# Shaping an antibody Fv against an IS30 family transposase

The target is an IS30 family transposase from Microbacteriaceae, possibly a single domain of it. The site is mostly helical, with a cluster of lysines and arginines beside two tyrosines and some short stretches of loop.

Target sequence: MIVADYEAGMSAYDLAEKYGHNRGTIMRHLATAGVRSRVAVPTDDEIAHWRELYAQGLGYKTIARRVERNHKTIRKYLTSTA

Starting Fv: VH: QVQLQESGAEVMKPGASVKISCKATGYTFTDYYMEWVKQRPGHGLEWIGEIDPEDGDTYYNEKFKGKATFTADTSSNTAYMQLSSLTSEDSAVYYCARFDGNTDYWGQGTTLTVSS VL: DIELTQSPATLSVTPGDSVSLSCRASQSVSNFLHWYQQKSHESPRLLIKYASLLESGIPSRFSGSGSGTDFTLSINSVETEDFGMYFCQQSDGPVHTFGGGTKLEIK

Folding the sequences together gives this model.
């Protein structure tokens, strides 16, 4: 559940709140499961979540801060730029 | 309230350079991109490019590469556009505008007149 | 660059008429299409963002529709303050482009 929620776009902070652990425990669990940090290619579920936030009128930098991703990555996957 | 205040009108001779400023107030300057737009009668609105004030990264419309140069000063919350080698084709109103997915606030415009 | 073609170039109407303005993109821009109003001697004002979302403070007689390549700005019951220029803009491509504009004028 922790890994699935993280890969769906939930931040480590949100996971700590949801599962009742500190952030360090969450990050250890993800590392033990072999989950890479979000400097890697986003999953389809992450992109769908970003699109939901965008549909609410949030901009790239705002979304980036919320999901703890680089805003250039957010912009790349929300637009047709390559 | 968000406000973008541009520098005053300029009258320049061909071949000169000019630097237009855009001072941002009412928001966190580094939270948004800054765009620059040119408007001439008969040519509509032309997007010149953008700068990210957070890291100074720029992207230019190919048409304006070599013509326009963007900078941003986070200590004064001011974006700048320099136009070089001015010609009569550069006579226009120039806007700065705030962008994050959409462009929601515009400066009042800076009128540039290039004449001999 | 993504070309935006607005039509008609000029639209002459009487206050109270309802109108639609067209913007067509040379390739899909998804919903990254925005509408602006510009009155004489003023800066552009954002009306509609992301094809259909009304910007805060804009009267509800304005609405936007479309996705992909074909977009429409509608004004239900034009008021005298609505006369001026209307531009569409896309932000999907790396170079953001504007349409040529539609002038809304009094008949």
């Amino acid at each position: 559940m922790i890994v699935a929620d993280y890969e769906a776009g939930m931040s480590a902070y949100d996971l700590a709140e949801k599962y009742g652990h500190n952030r360090g425990t969450i990050m250890r669990h993800l590392a033990t499961a072999g989950v890479r940090s979000r400097v890697a290619v986003p999953t389809d579920d992450e992109i769908a979540h970003w699109r939901e936030l965008y549909a609410q009128g949030l901009g790239y930098k705002t979304i980036a801060r919320r999901v703890e991703r680089n805003h250039k990555t957010i912009r790349k996957y929300l637009t047709s730029t390559a | 309230q968000v406000q973008l205040q541009e520098s005053g009108a300029e009258v320049m001779k061909p071949g000169a350079s000019v630097k237009i400023s855009c001072k941002a107030t009412g928001y966190t300057f580094t939270d948004y991109y800054m765009e620059w737009v040119k408007q001439r009668p008969g040519h509509g609105l032309e997007w010149i490019g953008e700068i990210d004030p957070e890291d100074g990264d720029t992207y230019y419309n190919e048409k304006f590469k070599g013509k326009a140069t963007f900078t941003a000063d986070t200590s004064s919350n001011t974006a700048y556009m320099q136009l070089s080698s001015l010609t009569s084709e550069d006579s226009a109103v120039y806007y700065c505008a705030r962008f994050d997915g959409n462009t929601d606030y515009w400066g009042q415009g800076t009128t540039l007149t290039v004449s001999s | 660059d993504i070309e935006l073609t607005q039509s008609p170039a000029t639209l002459s109407v009487t206050p109270g008429d309802s109108v639609s303005l067209s913007c067509r993109a040379s390739q899909s821009v998804s919903n990254f299409l925005h509408w602006y109003q510009q009155k004489s001697h003023e800066s552009p004002r954002l009306l509609i963002k992301y094809a259909s979302l009304l910007e805060s403070g804009i009267p509800s007689r304005f609405s936007g529709s479309g996705s992909g390549t074909d977009f429409t700005l509608s004004i239900n019951s034009v008021e005298t303050e609505d006369f001026g220029m209307y531009f569409c803009q896309q932000s999907d491509g790396p170079v953001h482009t504007f349409g040529g504009g539609t002038k809304l004028e009094i008949k």

HC and LC mark the binder's heavy and light chains, each numbered sequentially rather than by an antibody scheme. Residues without a chain label belong to the target. Every structure and effect on binding described here is predicted by computer, not measured. Each variant is built on the best design so far, called the parent, and compared with it.

## The basic patch and the surface around Y54 and Y60

HC D52S, in CDR-H2, underperforms the starting design in silico. The aspartate forms a salt bridge with K61 and a hydrogen bond with H71. Serine is shorter and uncharged, so it probably cannot replace that pairing, although the variant yields no reliable pose to check. The parent stays.

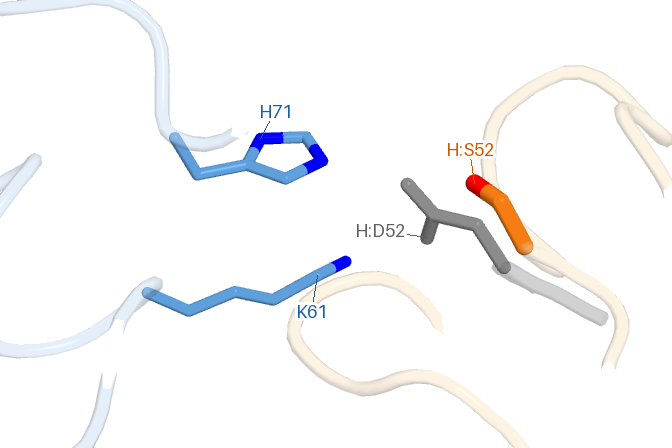
HC D52S is laid onto the parent's pose near K61 and H71, with the old side chain gray, the new one orange and target residues blue. These views use one predicted model apiece and draw its polar contacts as dashes; only those that persist from model to model count as bonds in the text.

LC F32E, in CDR-L1, is predicted to destabilize the complex greatly and is dropped. The phenylalanine rests against Y54, L78 and T79, while the glutamate variant cannot be placed with confidence. Burying a charge on this largely nonpolar surface is the likely cost.

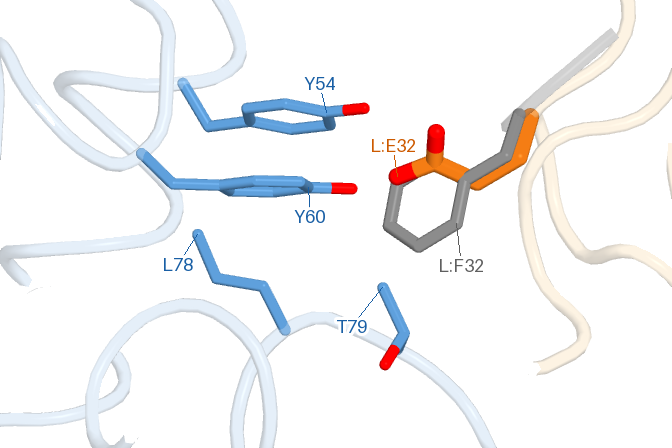
LC F32E is overlaid on the parent's pose beside Y54, Y60, L78 and T79.

HC D100S, in CDR-H3, underperforms by a wide margin in silico and is discarded. The aspartate lies against G59, Y60 and K61 and hydrogen-bonds to the backbone of the latter two. A carboxylate suits the exposed amide groups at the start of a helix. Serine presumably serves them less well, though its own placement is uncertain.

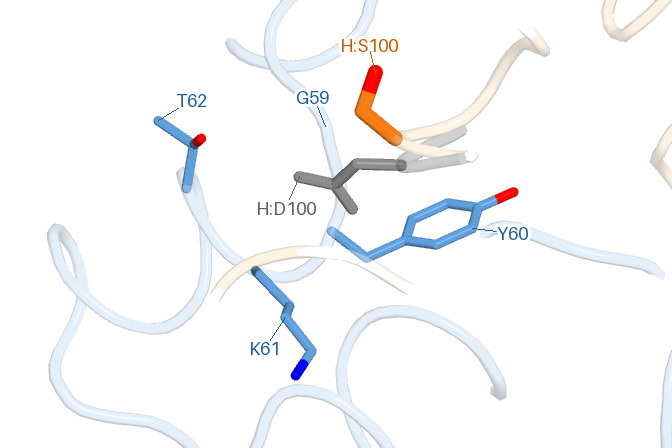
HC D100S is shown on the parent's pose with G59, Y60, K61 and T62.

LC F32I is predicted to stabilize the complex and becomes the parent. Isoleucine keeps the packing with Y54 and T79 but no longer reaches L78. Set beside the glutamate result, this suggests that the position needs nonpolar character but not a ring. The contacts alone do not explain the gain.

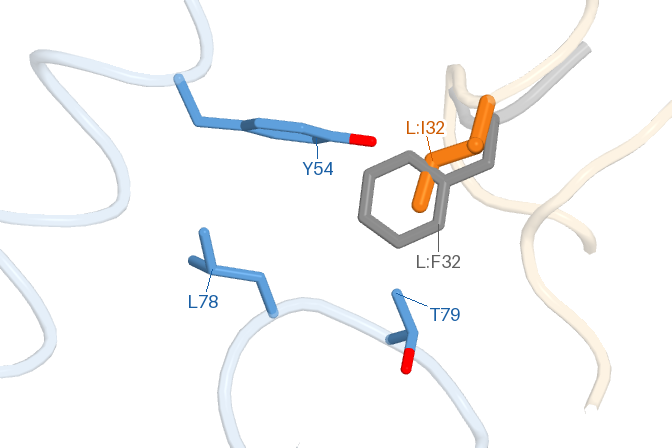
LC F32I is shown with Y54, L78 and T79.

## CDR-H1 and the other loops around it

HC D31H with LC P94Y outperforms the parent in silico, and both changes are carried forward. Histidine gives up the salt bridge to R65 but still lies against it, and adds a hydrogen bond through its own backbone. In CDR-L3, the proline only grazes T81, and the tyrosine makes no consistent contact. This variant cannot show which change is responsible.

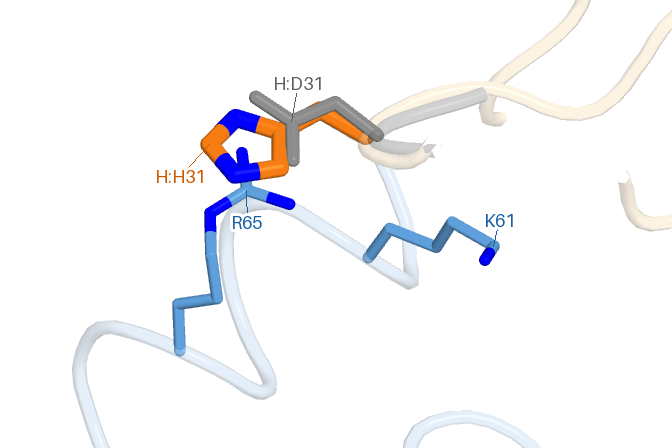
HC D31H is shown with K61 and R65.

HC G101A is predicted to destabilize the complex strongly, so glycine stays. Glycine just brushes G59 and Y60, whereas alanine presses against Y54 and Y60, and HC Y33 gains contact with R75. More contact need not mean a better fit: the methyl group may crowd the site, or CDR-H3 may need a backbone shape that favors glycine.

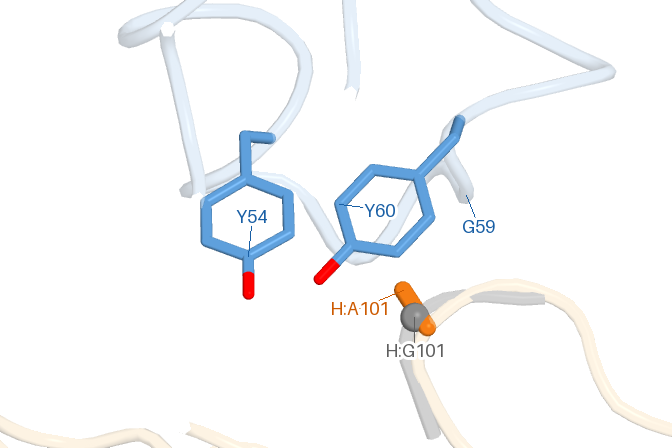
HC G101A is shown with Y54, G59 and Y60.

HC T30I performs about level with the parent in silico and is not kept. This position hydrogen-bonds to K61 through its backbone, which isoleucine does too. The backbone bond from HC H31 to R65 disappears at no evident cost.

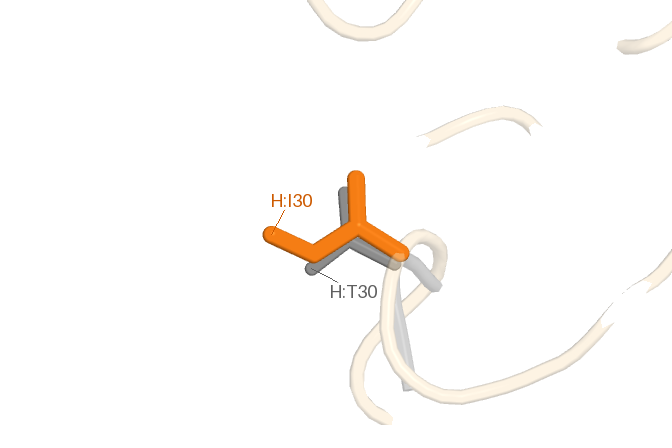
HC T30I is shown with no target residue near enough to draw.

Combining HC Y33D with HC D52S greatly underperforms in silico, leaving the parent in place. The tyrosine packs against K61 and H71 and hydrogen-bonds to H71, and HC D52 engages the same pair. No dependable pose emerges for the variant. Serine is already unfavorable alone, and a new acid at HC 33 evidently does not rescue it.

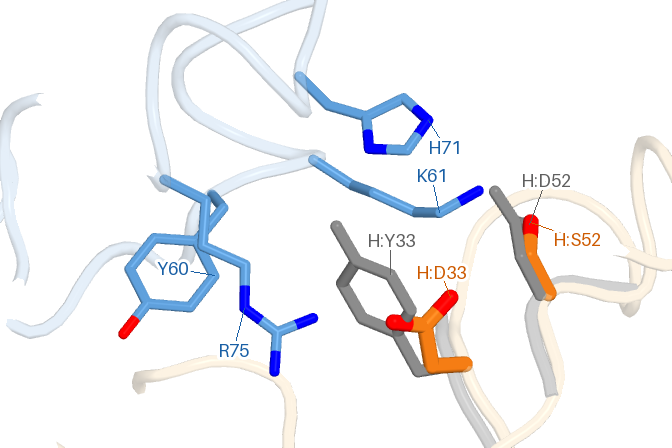
HC Y33D and HC D52S are laid onto the parent's pose near Y60, K61, H71 and R75.

## CDR-L2 beside Y54

LC Y50T outperforms the parent in silico and replaces it. Tyrosine touches Y54 and G57, while the smaller threonine keeps only Y54. Around it, the HC G101 backbone gains a hydrogen bond to Y54, LC L53 meets Q56, and LC D92 adds a backbone-to-backbone bond with S80, although HC H31 loses its bond to R65. Removing bulk plausibly lets the neighboring loops settle closer.

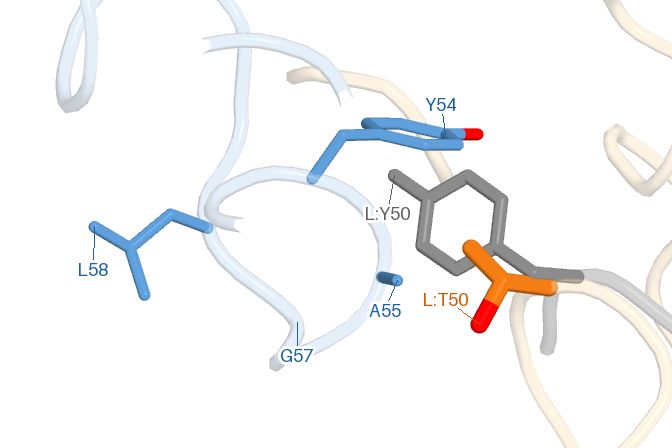
LC Y50T is shown with Y54, A55, G57 and L58.

## The heavy chain across K61, R65 and R75

HC E50K together with HC G101Y is predicted to destabilize the complex severely and is rejected. In the parent, HC E50 forms a salt bridge with R75 and the glycine backbone bonds to Y54. The variant has no trustworthy pose. Charge repulsion and crowding, where even alanine fares badly, are both plausible, but their shares cannot be separated.

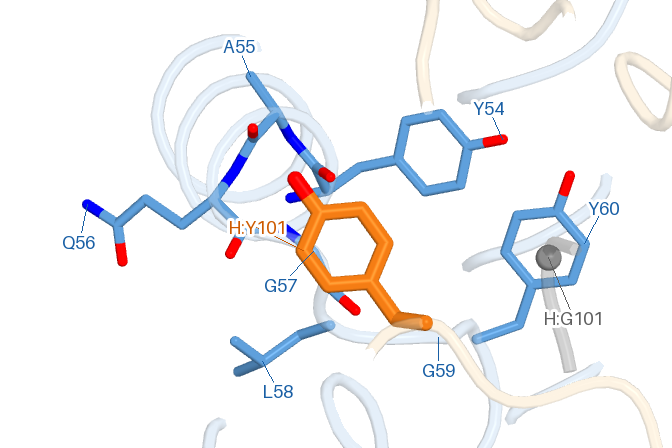
HC G101Y is overlaid on the parent's pose along target residues Y54 to Y60.

HC D52Y with LC Y94T underperforms heavily in silico and is set aside. The changes remove the acid that holds K61 and H71, and a ring that in this parent rests on T81. The new residues cannot be located reliably. Losing the acid fits the earlier serine result, but either change could contribute.

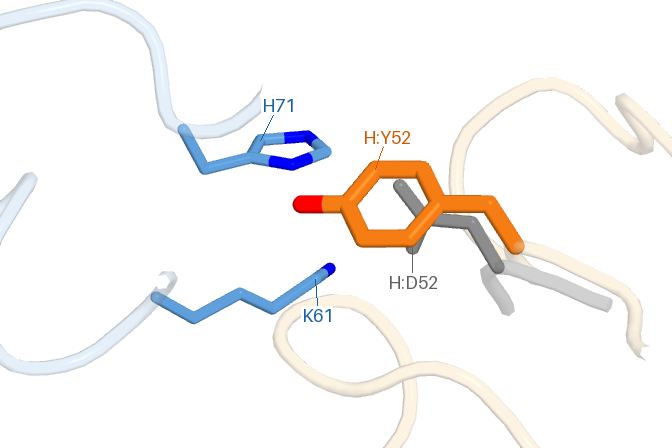
HC D52Y is shown on the parent's pose with K61 and H71.

HC H31D, a return to the starting residue, leaves predicted stability about unchanged, so histidine remains. Packing against R65 gives way to a salt bridge, and the two appear interchangeable. This hints that LC P94Y mattered in the earlier paired gain, though the parent has changed since then.

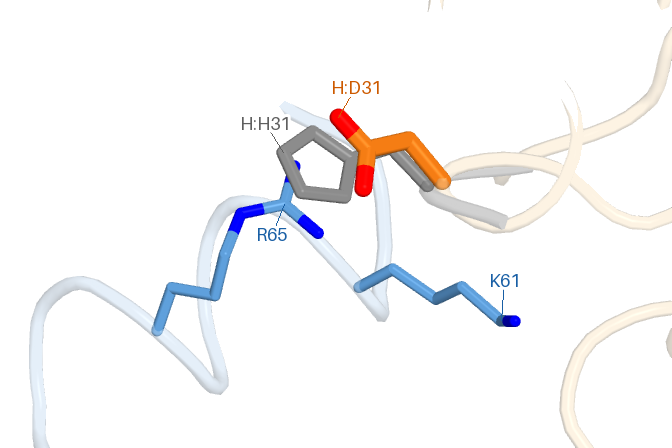
HC H31D is shown with K61 and R65.

HC Y33R plus LC D92L is predicted to destabilize the complex greatly and is not adopted. The Fv takes a different pose: HC 33 leaves K61 and H71 for Y54, G57, L58 and G59, and LC 92 trades its bonds to S80 for packing against R51. An arginine may be repelled by the basic patch, but it is not tested alone.

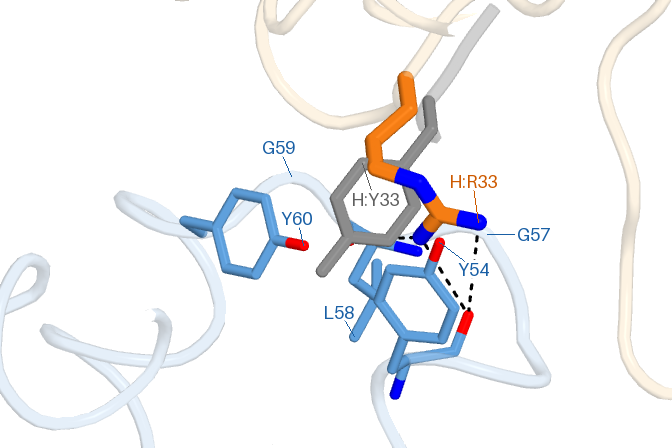
HC Y33R is shown with the parent laid onto the new pose, near Y54, G57, L58, G59 and Y60.

HC Y33L with HC F99Y roughly matches the parent in silico and is not retained. Leucine keeps K61 but loses H71. The new tyrosine keeps the phenylalanine's contact with R75 but loses Y60, and LC H96 gains a hydrogen bond to R75. A ring at HC 33 is thus dispensable, at least in this pairing.

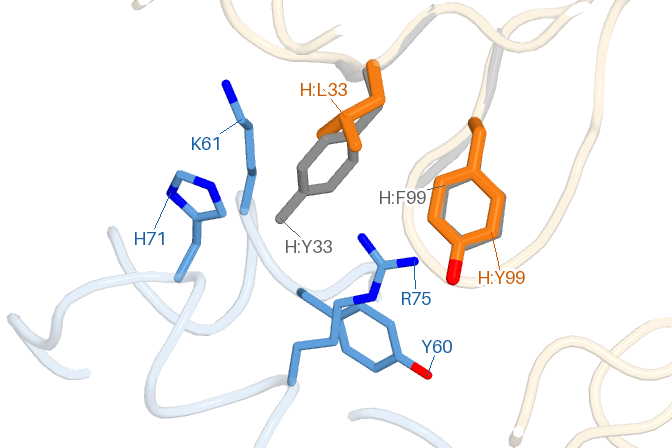
HC Y33L and HC F99Y are shown with Y60, K61, H71 and R75.

HC Y33E with HC F99M underperforms in silico, and the parent stands. Glutamate preserves the tyrosine's contacts and adds Y60, while methionine keeps Y60 but loses R75. The pose shifts, bringing new contacts for HC H31 and HC D52. However, HC D55 loses its salt bridge to K72, and HC D100 loses its packing with G59 and its bond to the Y60 backbone. Those losses may outweigh the gains.

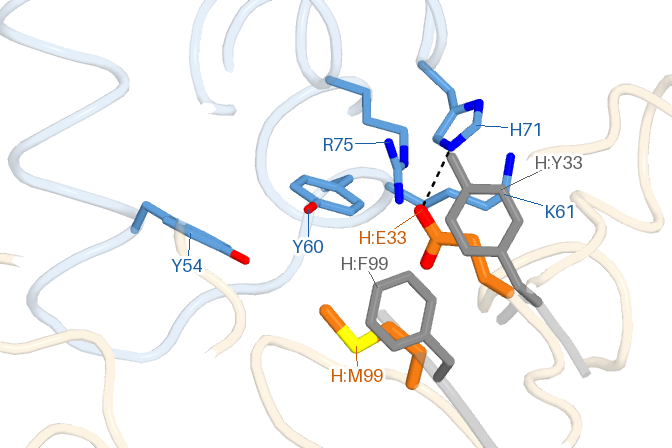
HC Y33E and HC F99M are shown with Y54, Y60, K61, H71 and R75.

## The light-chain rim near A55 and S80

LC N31V is predicted to be about neutral and is left behind. Asparagine only skims Y54 and A55, and valine has no lasting contact, so little seems to depend on this side chain.

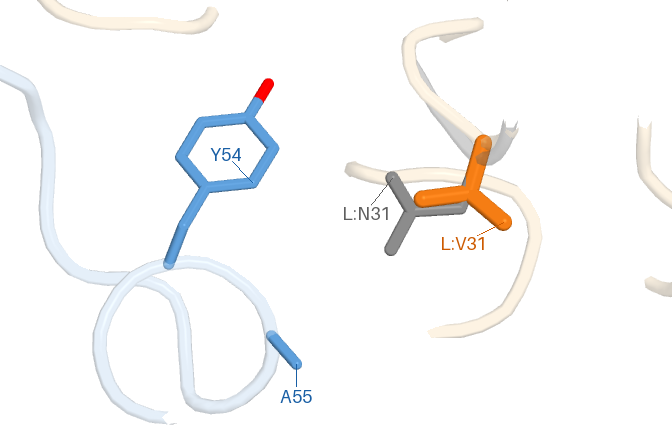
LC N31V is shown with Y54 and A55.

LC D92T with LC Y94E underperforms sharply in silico and is dropped. The hydrogen bonds to S80 and the packing against T81 vanish, leaving threonine faintly touching L78 and T79, and glutamate faintly touching R75 and T79. HC H31 and HC Y33 gain contacts, but HC D100 loses its hold on G59 and Y60. Changes at the rim appear able to unsettle the center.

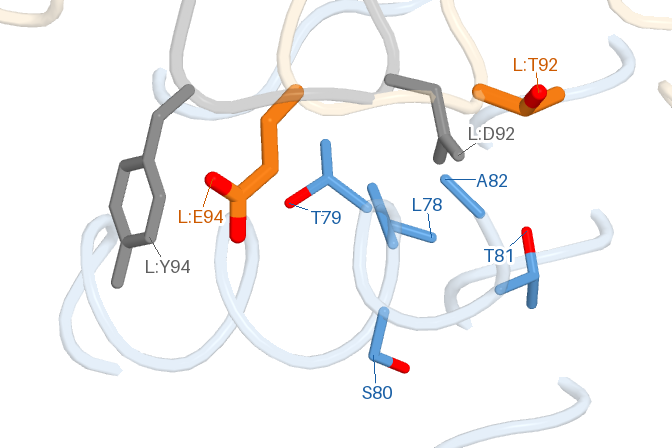
LC D92T and LC Y94E are shown with target residues L78 to A82.

LC D92G comes out about even with the parent in silico, so aspartate stays. Glycine gives up all contact with S80 and merely grazes T79, and LC Y94 comes off T81. These contacts therefore seem expendable, and their loss alone is unlikely to explain the poor paired variants involving LC 92.

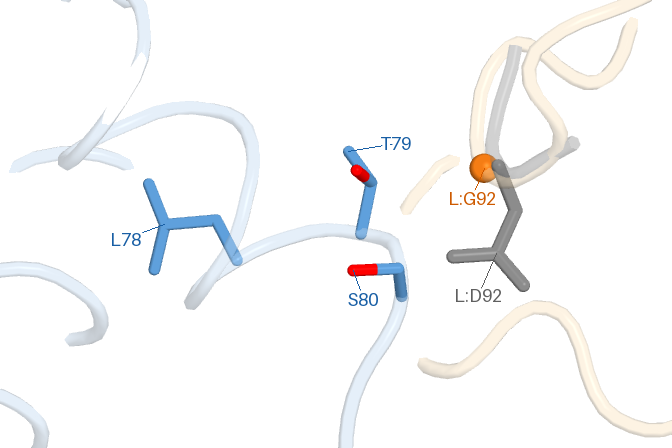
LC D92G is shown with L78, T79 and S80.

## The whole interface

The best design carries HC D31H, LC F32I, LC Y50T and LC P94Y. It far outperforms the starting Fv in silico, with moderate confidence in its predicted interface.

Final Fv: VH: QVQLQESGAEVMKPGASVKISCKATGYTFTHYYMEWVKQRPGHGLEWIGEIDPEDGDTYYNEKFKGKATFTADTSSNTAYMQLSSLTSEDSAVYYCARFDGNTDYWGQGTTLTVSS VL: DIELTQSPATLSVTPGDSVSLSCRASQSVSNILHWYQQKSHESPRLLIKTASLLESGIPSRFSGSGSGTDFTLSINSVETEDFGMYFCQQSDGYVHTFGGGTKLEIK

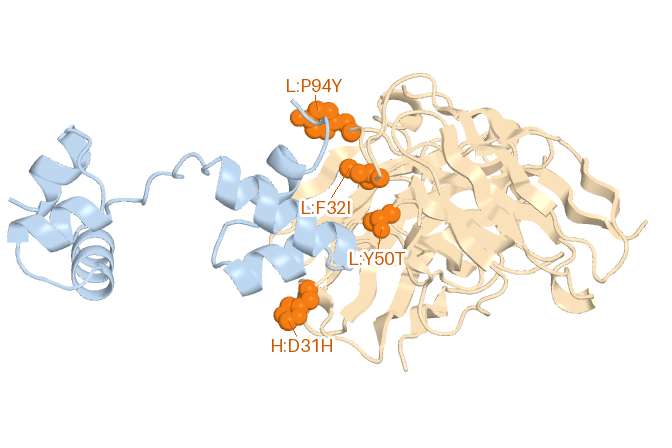
The final complex is shown with the target pale blue, the binder pale orange and side chains that differ from the start as orange spheres.

The predictions favor an acidic heavy-chain surface facing the target's basic patch. The clearest support is for aspartate at HC 100, against the backbone of Y60 to T62, and at HC 52, against K61 and H71. HC E50, HC E54, HC D55 and HC D57 add salt bridges to R75, K61 and K72, though none is tested alone. Around Y54, the preference is for modest size: glycine at HC 101, nonpolar isoleucine at LC 32 and threonine at LC 50.

Aromatic or nonpolar residues suit HC 33, and rings suit HC 99 and LC 94, on the weaker evidence of paired changes. HC 30, HC 31 and LC 31 tolerate the alternatives tried, and LC 92 accepts glycine. The predictions argue against removing the central aspartates, putting an acid at LC 32 or enlarging HC 101 and, less certainly, against a charge at HC 33 or a lysine facing R75.